Substitutions in an antibody Fv against immunity protein 8

The target was immunity protein 8 of a Burkholderiaceae polymorphic toxin system.

Target sequence: MMKAVLKSVDTGSSVAFEAYWPEDQECFGVWLTVLIGPDDSEGGHYYQILVCTPEWIKKEYLHMGAAWGRHMLIVSSFDSDRIKSEINQYLEGCTGKDFGEIAQKVARIGAWEFEDYQS

Starting Fv, numbered sequentially along each chain (H: marks heavy and L: light, while target residues have no prefix): VH: DVQLQESGPGLVKPSQSLSLTCSVTGYSITGGYRWNWIRQFPGNKLEWMGYINYRGNTVYNPSLKNRVSITRDTSKNQFFLKLNSVTAEDTARYYCTRGMFSLAYWGQGTLVTVSA VL: DIVMTQSQKFMSTSVGDRVSITCKASQNIGAQLAWYQQKPGQSPKLLIYSASDRLTGVPDRFTGSGSGTDFTLTINNMKSEDLADYFCQQVPTRPYTFGAGTKLELK

All structures and all effects on binding described here were computed, not measured.

The first trial, L:Y49S, was predicted to impair binding severely. This framework tyrosine had packed against target F114, and with serine the complex could not be modelled with confidence. A small polar side chain probably could not replace the broad surface that the ring offered the phenylalanine. The starting design remained the template, the best design so far on which each trial was built.

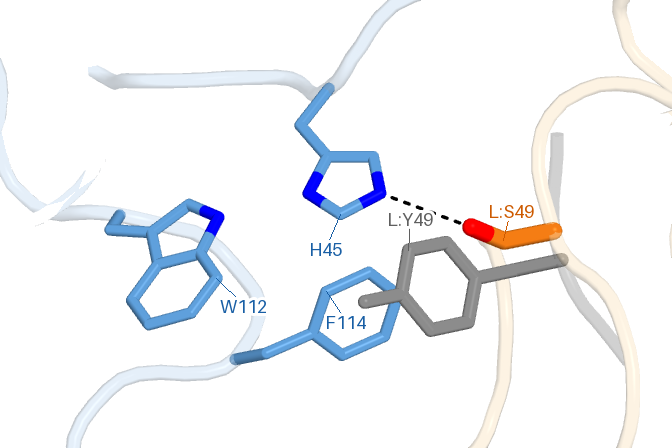
L:Y49S beside target H45, W112 and F114, with the old side chain gray, the new one orange and target residues blue. Each close-up shows one of several predicted models, with close polar atoms joined by dashes; the text goes by what most predictions agree on, which may be fewer bonds.

H:Y33F, in CDR-H1, also gave a large predicted loss and was dropped. The tyrosine had rested against E113 and hydrogen-bonded to its backbone, whereas phenylalanine yielded no reliable pose. Since the two differ only by a hydroxyl, that hydrogen bond was probably an important anchor.

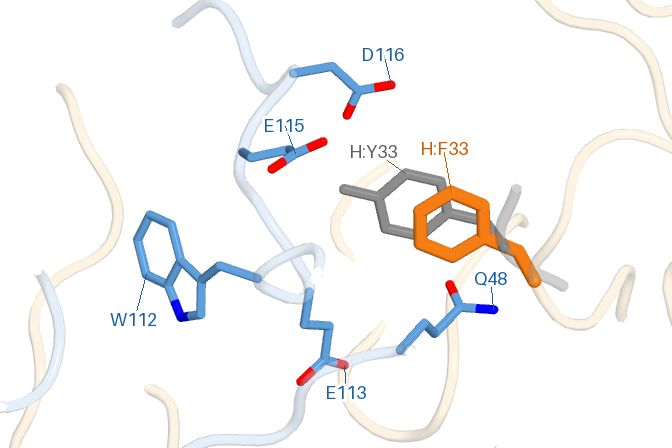
H:Y33F with target Q48, W112, E113, E115 and D116.

With H:Y27H, the modelled interaction was essentially unchanged. Either ring at this CDR-H1 position only grazed D116. Nearby, H:Y33 picked up contacts with Q48 and H:Y54 with V30, but these brought no clear benefit, and the template kept its tyrosine.

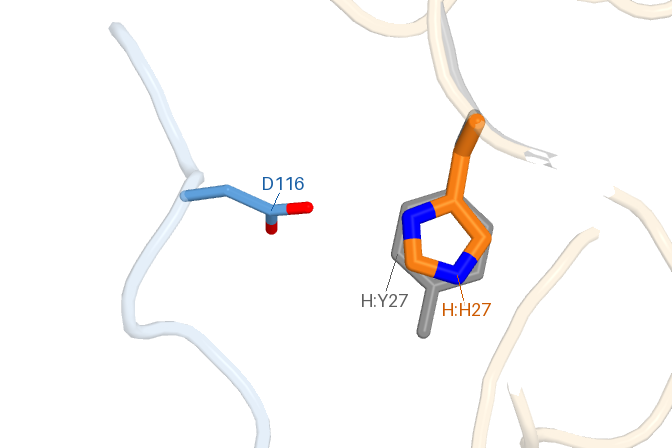
H:Y27H near target D116, with the old binder laid onto the new pose.

H:R55N, in CDR-H2, was computed to be strongly favorable and became the template. The arginine had only brushed G29, and the asparagine made no persistent target contact. The gains lay elsewhere: H:Y51 and H:N53 packed against G12, and the backbone of H:Y33 hydrogen-bonded to Q48. Removing a long, charged side chain with no good partner may have let the loop settle closer to the target.

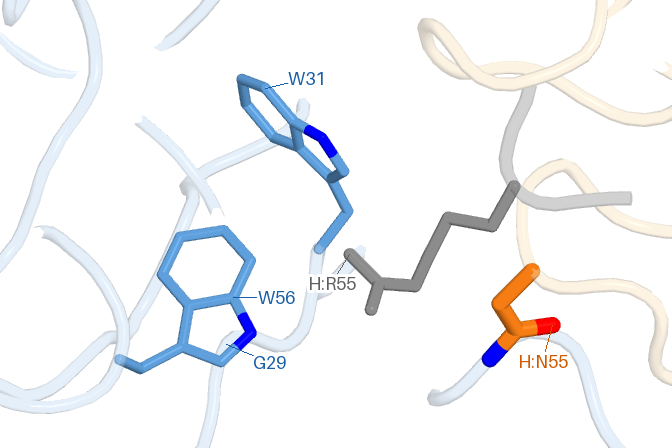
H:R55N with target G29, W31 and W56.

H:Y105K made the modelled interaction much weaker and was discarded. This CDR-H3 tyrosine had packed on Y117 and hydrogen-bonded to the backbone of D116 and Q118. Lysine still lay against Y117 but lost those bonds. H:Y33 and H:R98 found new hydrogen bonds to D116 and Y117, respectively, while H:Y33 lost contacts with Q48 and E113. The target's tail seemed to need the rigid ring and its hydroxyl more than a positive charge, despite its acidic residues.

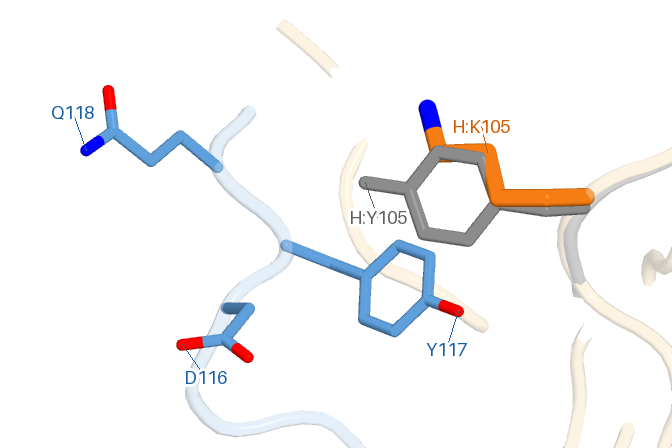
H:Y105K with target D116, Y117 and Q118.

L:L55I, in CDR-L2, was computed to be about neutral and was not retained. Isoleucine packed on F114 and Y117 just as leucine had, suggesting that this aromatic patch accepted either branching pattern. H:S102 gained packing on F114, while H:Y33 lost its packing on E113.

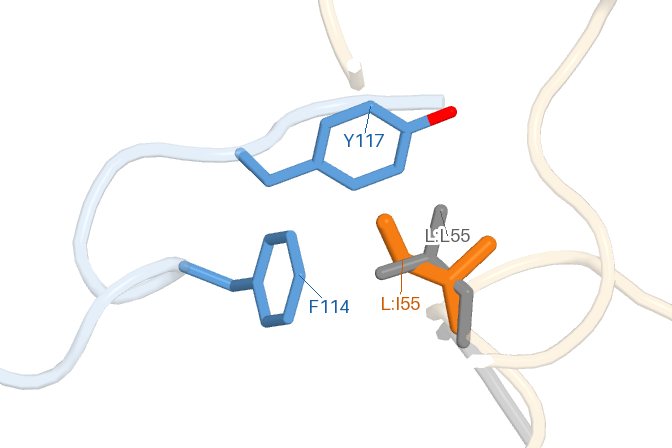
L:L55I with target F114 and Y117.

L:P92T was predicted to impair binding, so the proline stayed. Neither residue at this CDR-L3 position made a lasting target contact, yet the salt bridge from nearby L:R94 to D10 disappeared, along with the contacts of H:N53 with G12 and H:Y105 with the D116 backbone. Proline restricts the backbone and may have held the loop in a useful shape.

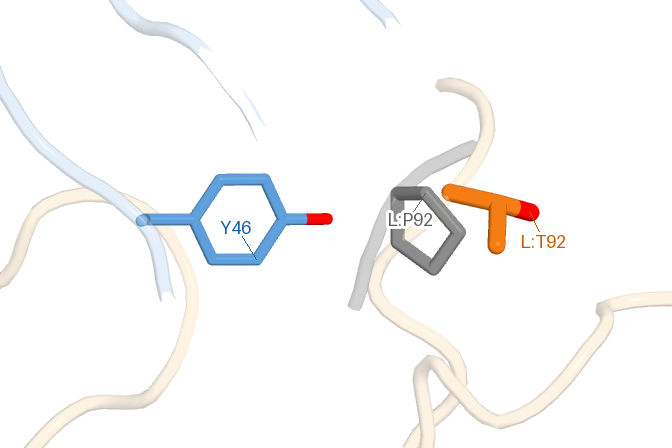
L:P92T near target Y46.

At the same position, L:P92I produced a large predicted loss and was also set aside. Isoleucine likewise stayed clear of the target, but packing was lost between L:A31 and E42, L:Q32 and L35, and L:Y49 and W112. With both a polar and a hydrophobic β-branched residue faring poorly, the likeliest explanation was a structural role for the proline.

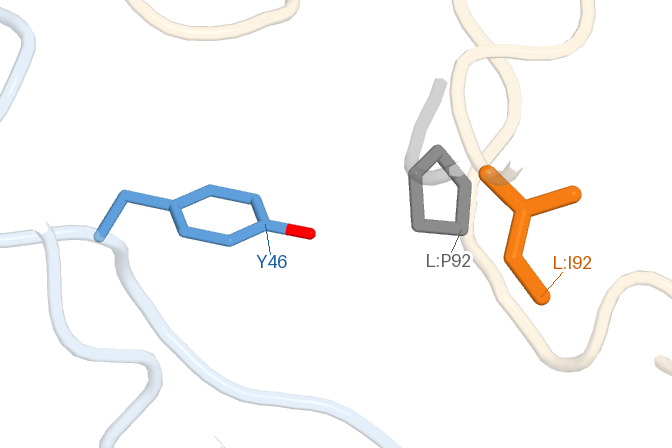
L:P92I near target Y46.

H:M100L was predicted to improve binding and was carried into the template. Methionine in CDR-H3 had packed on T33, Y46, Y47, Q48 and E113. Leucine kept only T33, Q48 and E113, but H:R34 gained a hydrogen bond to T33 and H:S102 packed on F114, although H:Y33 lost packing on E113. The shorter, less flexible side chain may have fitted more neatly and allowed its neighbors to approach.

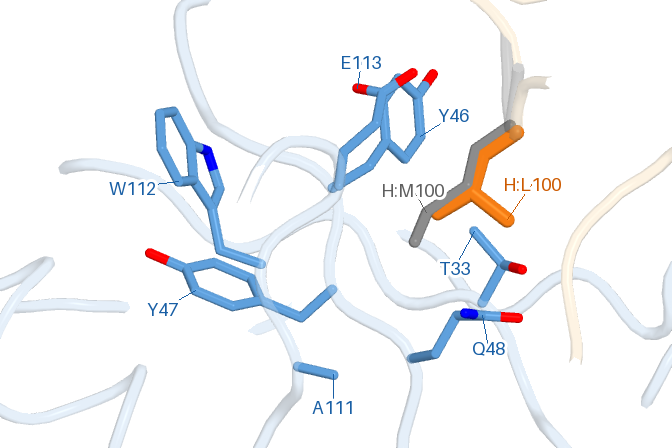
H:M100L with target T33, Y46, Y47, Q48, A111, W112 and E113.

For L:Y49F, predicted binding hardly moved, and the template was left alone. Phenylalanine preserved the packing on W112 and F114 and added H45, while H:Y105 gained a hydrogen bond to D116. Set beside the serine result, this suggested that the ring mattered here and the hydroxyl was dispensable, unlike at H:Y33.

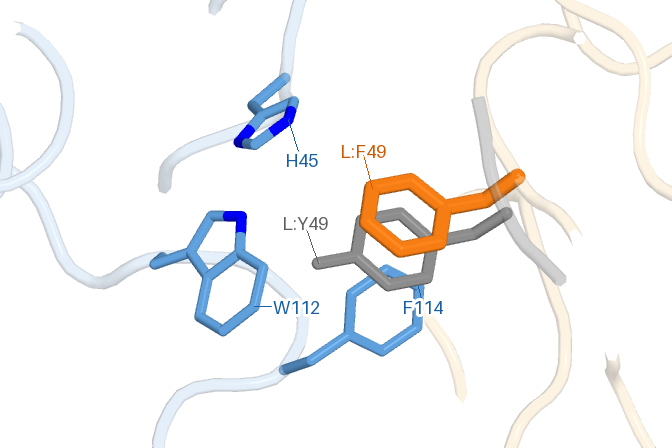
L:Y49F with target H45, W112 and F114.

L:T56P brought neither a clear predicted gain nor a loss and was not taken forward. Proline at this CDR-L2 position packed on Y117 as threonine had, so the contact apparently did not need a hydroxyl. Elsewhere, L:Q32 lost its packing on Y46 without evident cost.

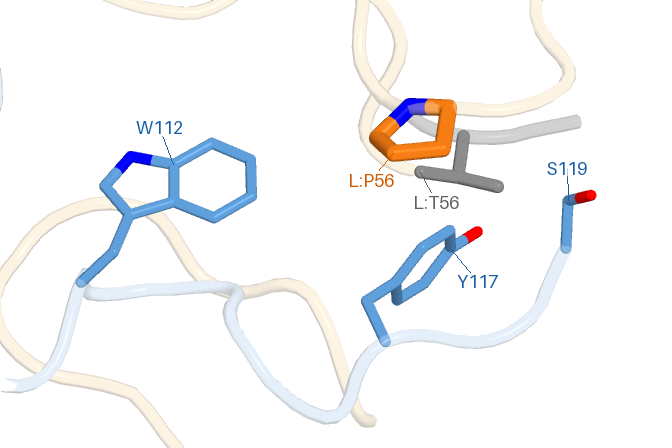
L:T56P with target W112, Y117 and S119.

L:A31G, in CDR-L1, left the modelled interaction about as strong as before. Removing the methyl group reduced the packing on E42 to a glancing contact, while neighboring L:Q32 gained a hydrogen bond to the G44 backbone. The two changes may have offset each other, and alanine was kept.

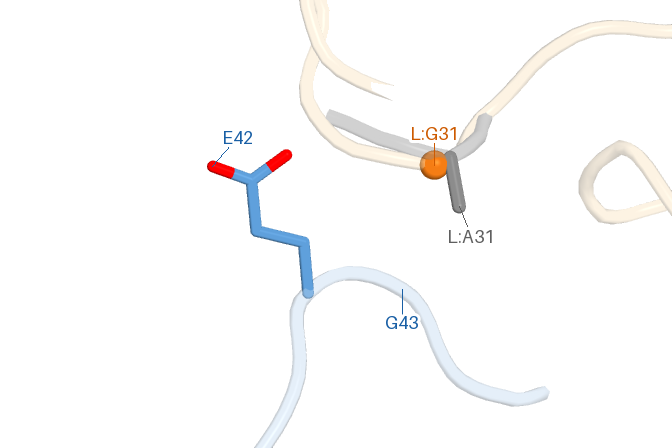
L:A31G with target E42 and G43.

L:L55K was computed to be strongly unfavorable and was rejected. Lysine still reached F114 and Y117, but H:S102 lost its packing on F114, H:A104 its packing on Y117, and the H:G31 backbone its hydrogen bond to W31. Given that isoleucine had been tolerated, the charged amine probably disturbed a hydrophobic cluster formed by both antibody chains around these target rings.

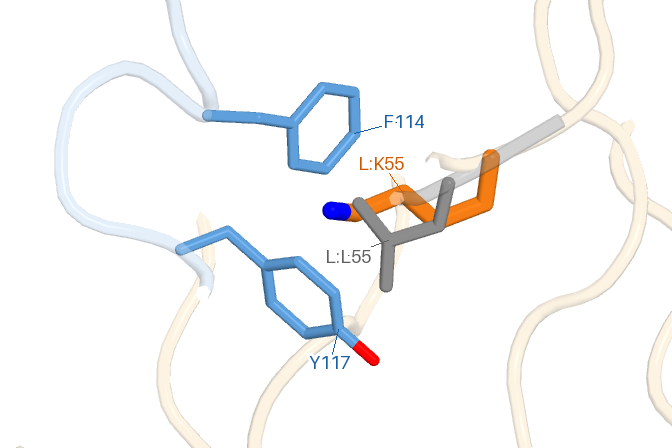
L:L55K with target F114 and Y117.

The modelled interaction got weaker with H:L100W, and leucine stayed in the template. Tryptophan packed on Q48 and E113 but no longer on T33. H:Y33 gained contacts with D116 while losing its hydrogen bonds to Q48 and the E113 backbone. H:G31 lost its bond to W31, though H:Y105 gained one to the Q118 backbone. The bulky indole probably displaced CDR-H1, consistent with a site better suited to a compact side chain.

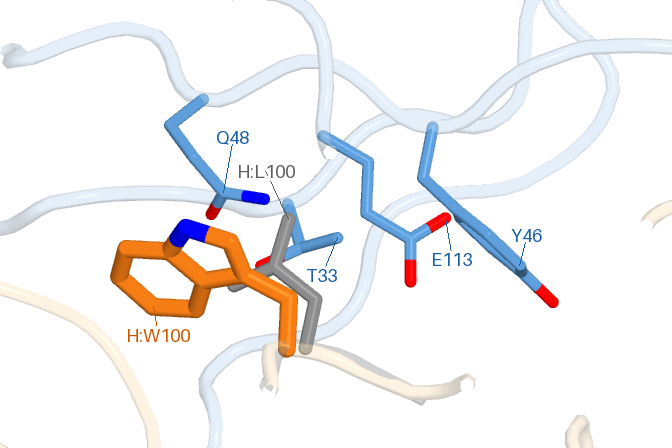
H:L100W with target T33, Y46, Q48 and E113.

H:R34K, in CDR-H1, led to a predicted loss and was not kept. Lysine preserved the salt bridge to D10 but not the hydrogen bond to T33, and the contacts of H:G31 with W31 and H:N53 with G12 also went. Charge alone thus seemed insufficient: arginine's wider guanidinium group could engage both D10 and T33.

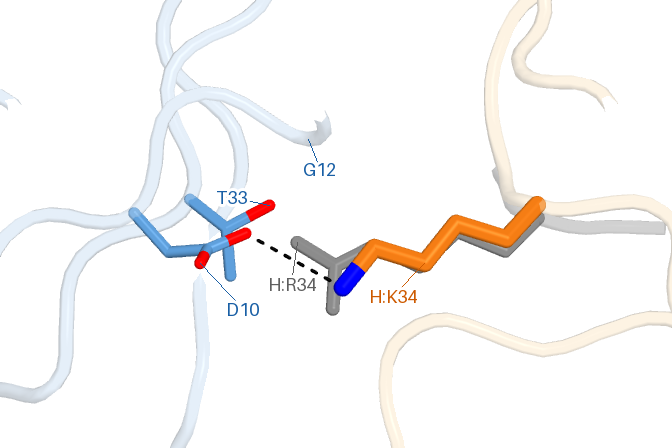
H:R34K with target D10, G12 and T33.

H:G32R gave a predicted gain and became the template. Glycine in CDR-H1 had made only marginal contact with W31 and Q48. Arginine packed on both, hydrogen-bonded to Q48 and formed a salt bridge with E115. H:Y33 exchanged its backbone bond to Q48 for a hydrogen bond to D116, and H:Y105 bonded to the Q118 backbone, while H:N53 and H:L100 lost packing on G12 and T33, respectively. The long side chain probably helped by filling unused space and reaching an acidic partner.

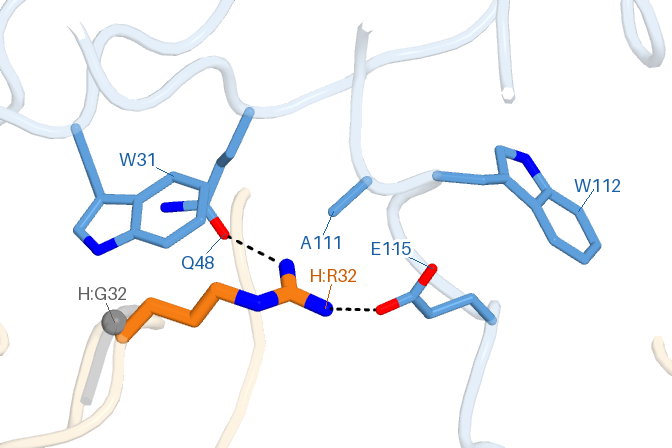
H:G32R with target W31, Q48, A111, W112 and E115.

L:G30K, in CDR-L1, made no appreciable difference to predicted binding and was not adopted. Lysine packed on E42, which glycine had only skimmed, but formed no salt bridge with it. The hydrogen bond from H:Y33 to D116 gave way to one from H:Y105 to that residue's backbone. Placing a positive charge beside an acidic loop was apparently not enough.

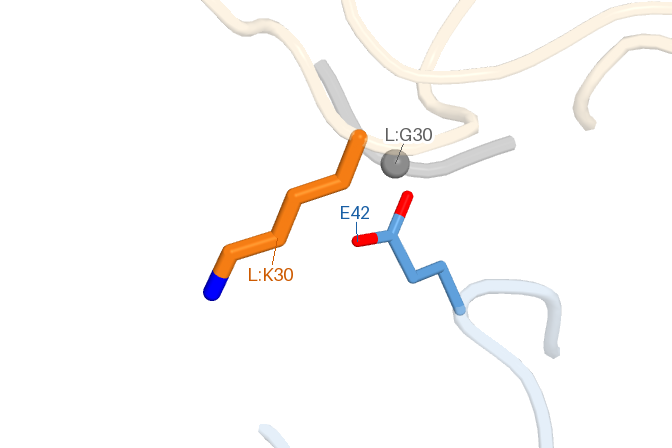
L:G30K with target E42.

The best design overall was H:G32R + H:R55N + H:M100L, with a confidently modelled interface and a large predicted gain over the start.

Final sequence: VH: DVQLQESGPGLVKPSQSLSLTCSVTGYSITGRYRWNWIRQFPGNKLEWMGYINYNGNTVYNPSLKNRVSITRDTSKNQFFLKLNSVTAEDTARYYCTRGLFSLAYWGQGTLVTVSA VL: DIVMTQSQKFMSTSVGDRVSITCKASQNIGAQLAWYQQKPGQSPKLLIYSASDRLTGVPDRFTGSGSGTDFTLTINNMKSEDLADYFCQQVPTRPYTFGAGTKLELK

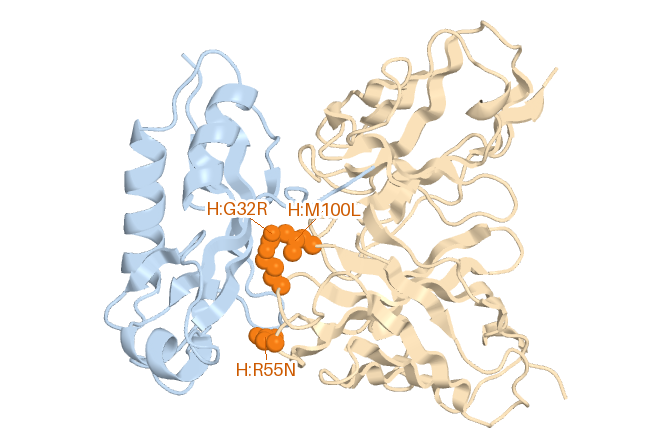
The whole final complex, with the target pale blue, the binder pale orange and the side chains that differ from the start as orange spheres.

Taken together, the predictions favor a binder that grips the target's tail from W112 to Q118 while engaging the neighboring strands and the loop around G12. F114 and Y117 call for uncharged, largely hydrophobic partners: an aromatic ring at L:49, leucine or isoleucine at L:55, and tyrosine at H:105, which also bonds to the tail's backbone. The E113 backbone favors the hydroxyl of H:Y33, and leucine suits H:100 better than methionine or tryptophan. Arginine is preferred at H:32 and H:34, where it combines a salt bridge to E115 or D10 with a hydrogen bond to Q48 or T33. H:F101 on T33 and Y46, H:R98 on D116 and L:R94 on D10 also contribute to the modelled interface, although they were never varied.

Away from direct contact, the predictions favor asparagine over arginine at H:55 and proline at L:92, while H:27, L:30, L:31 and L:56 tolerated the changes tried. They argue against lysine at H:34, H:105 or L:55, against excess bulk at H:100, and against removing the ring at L:49 or the hydroxyl at H:33.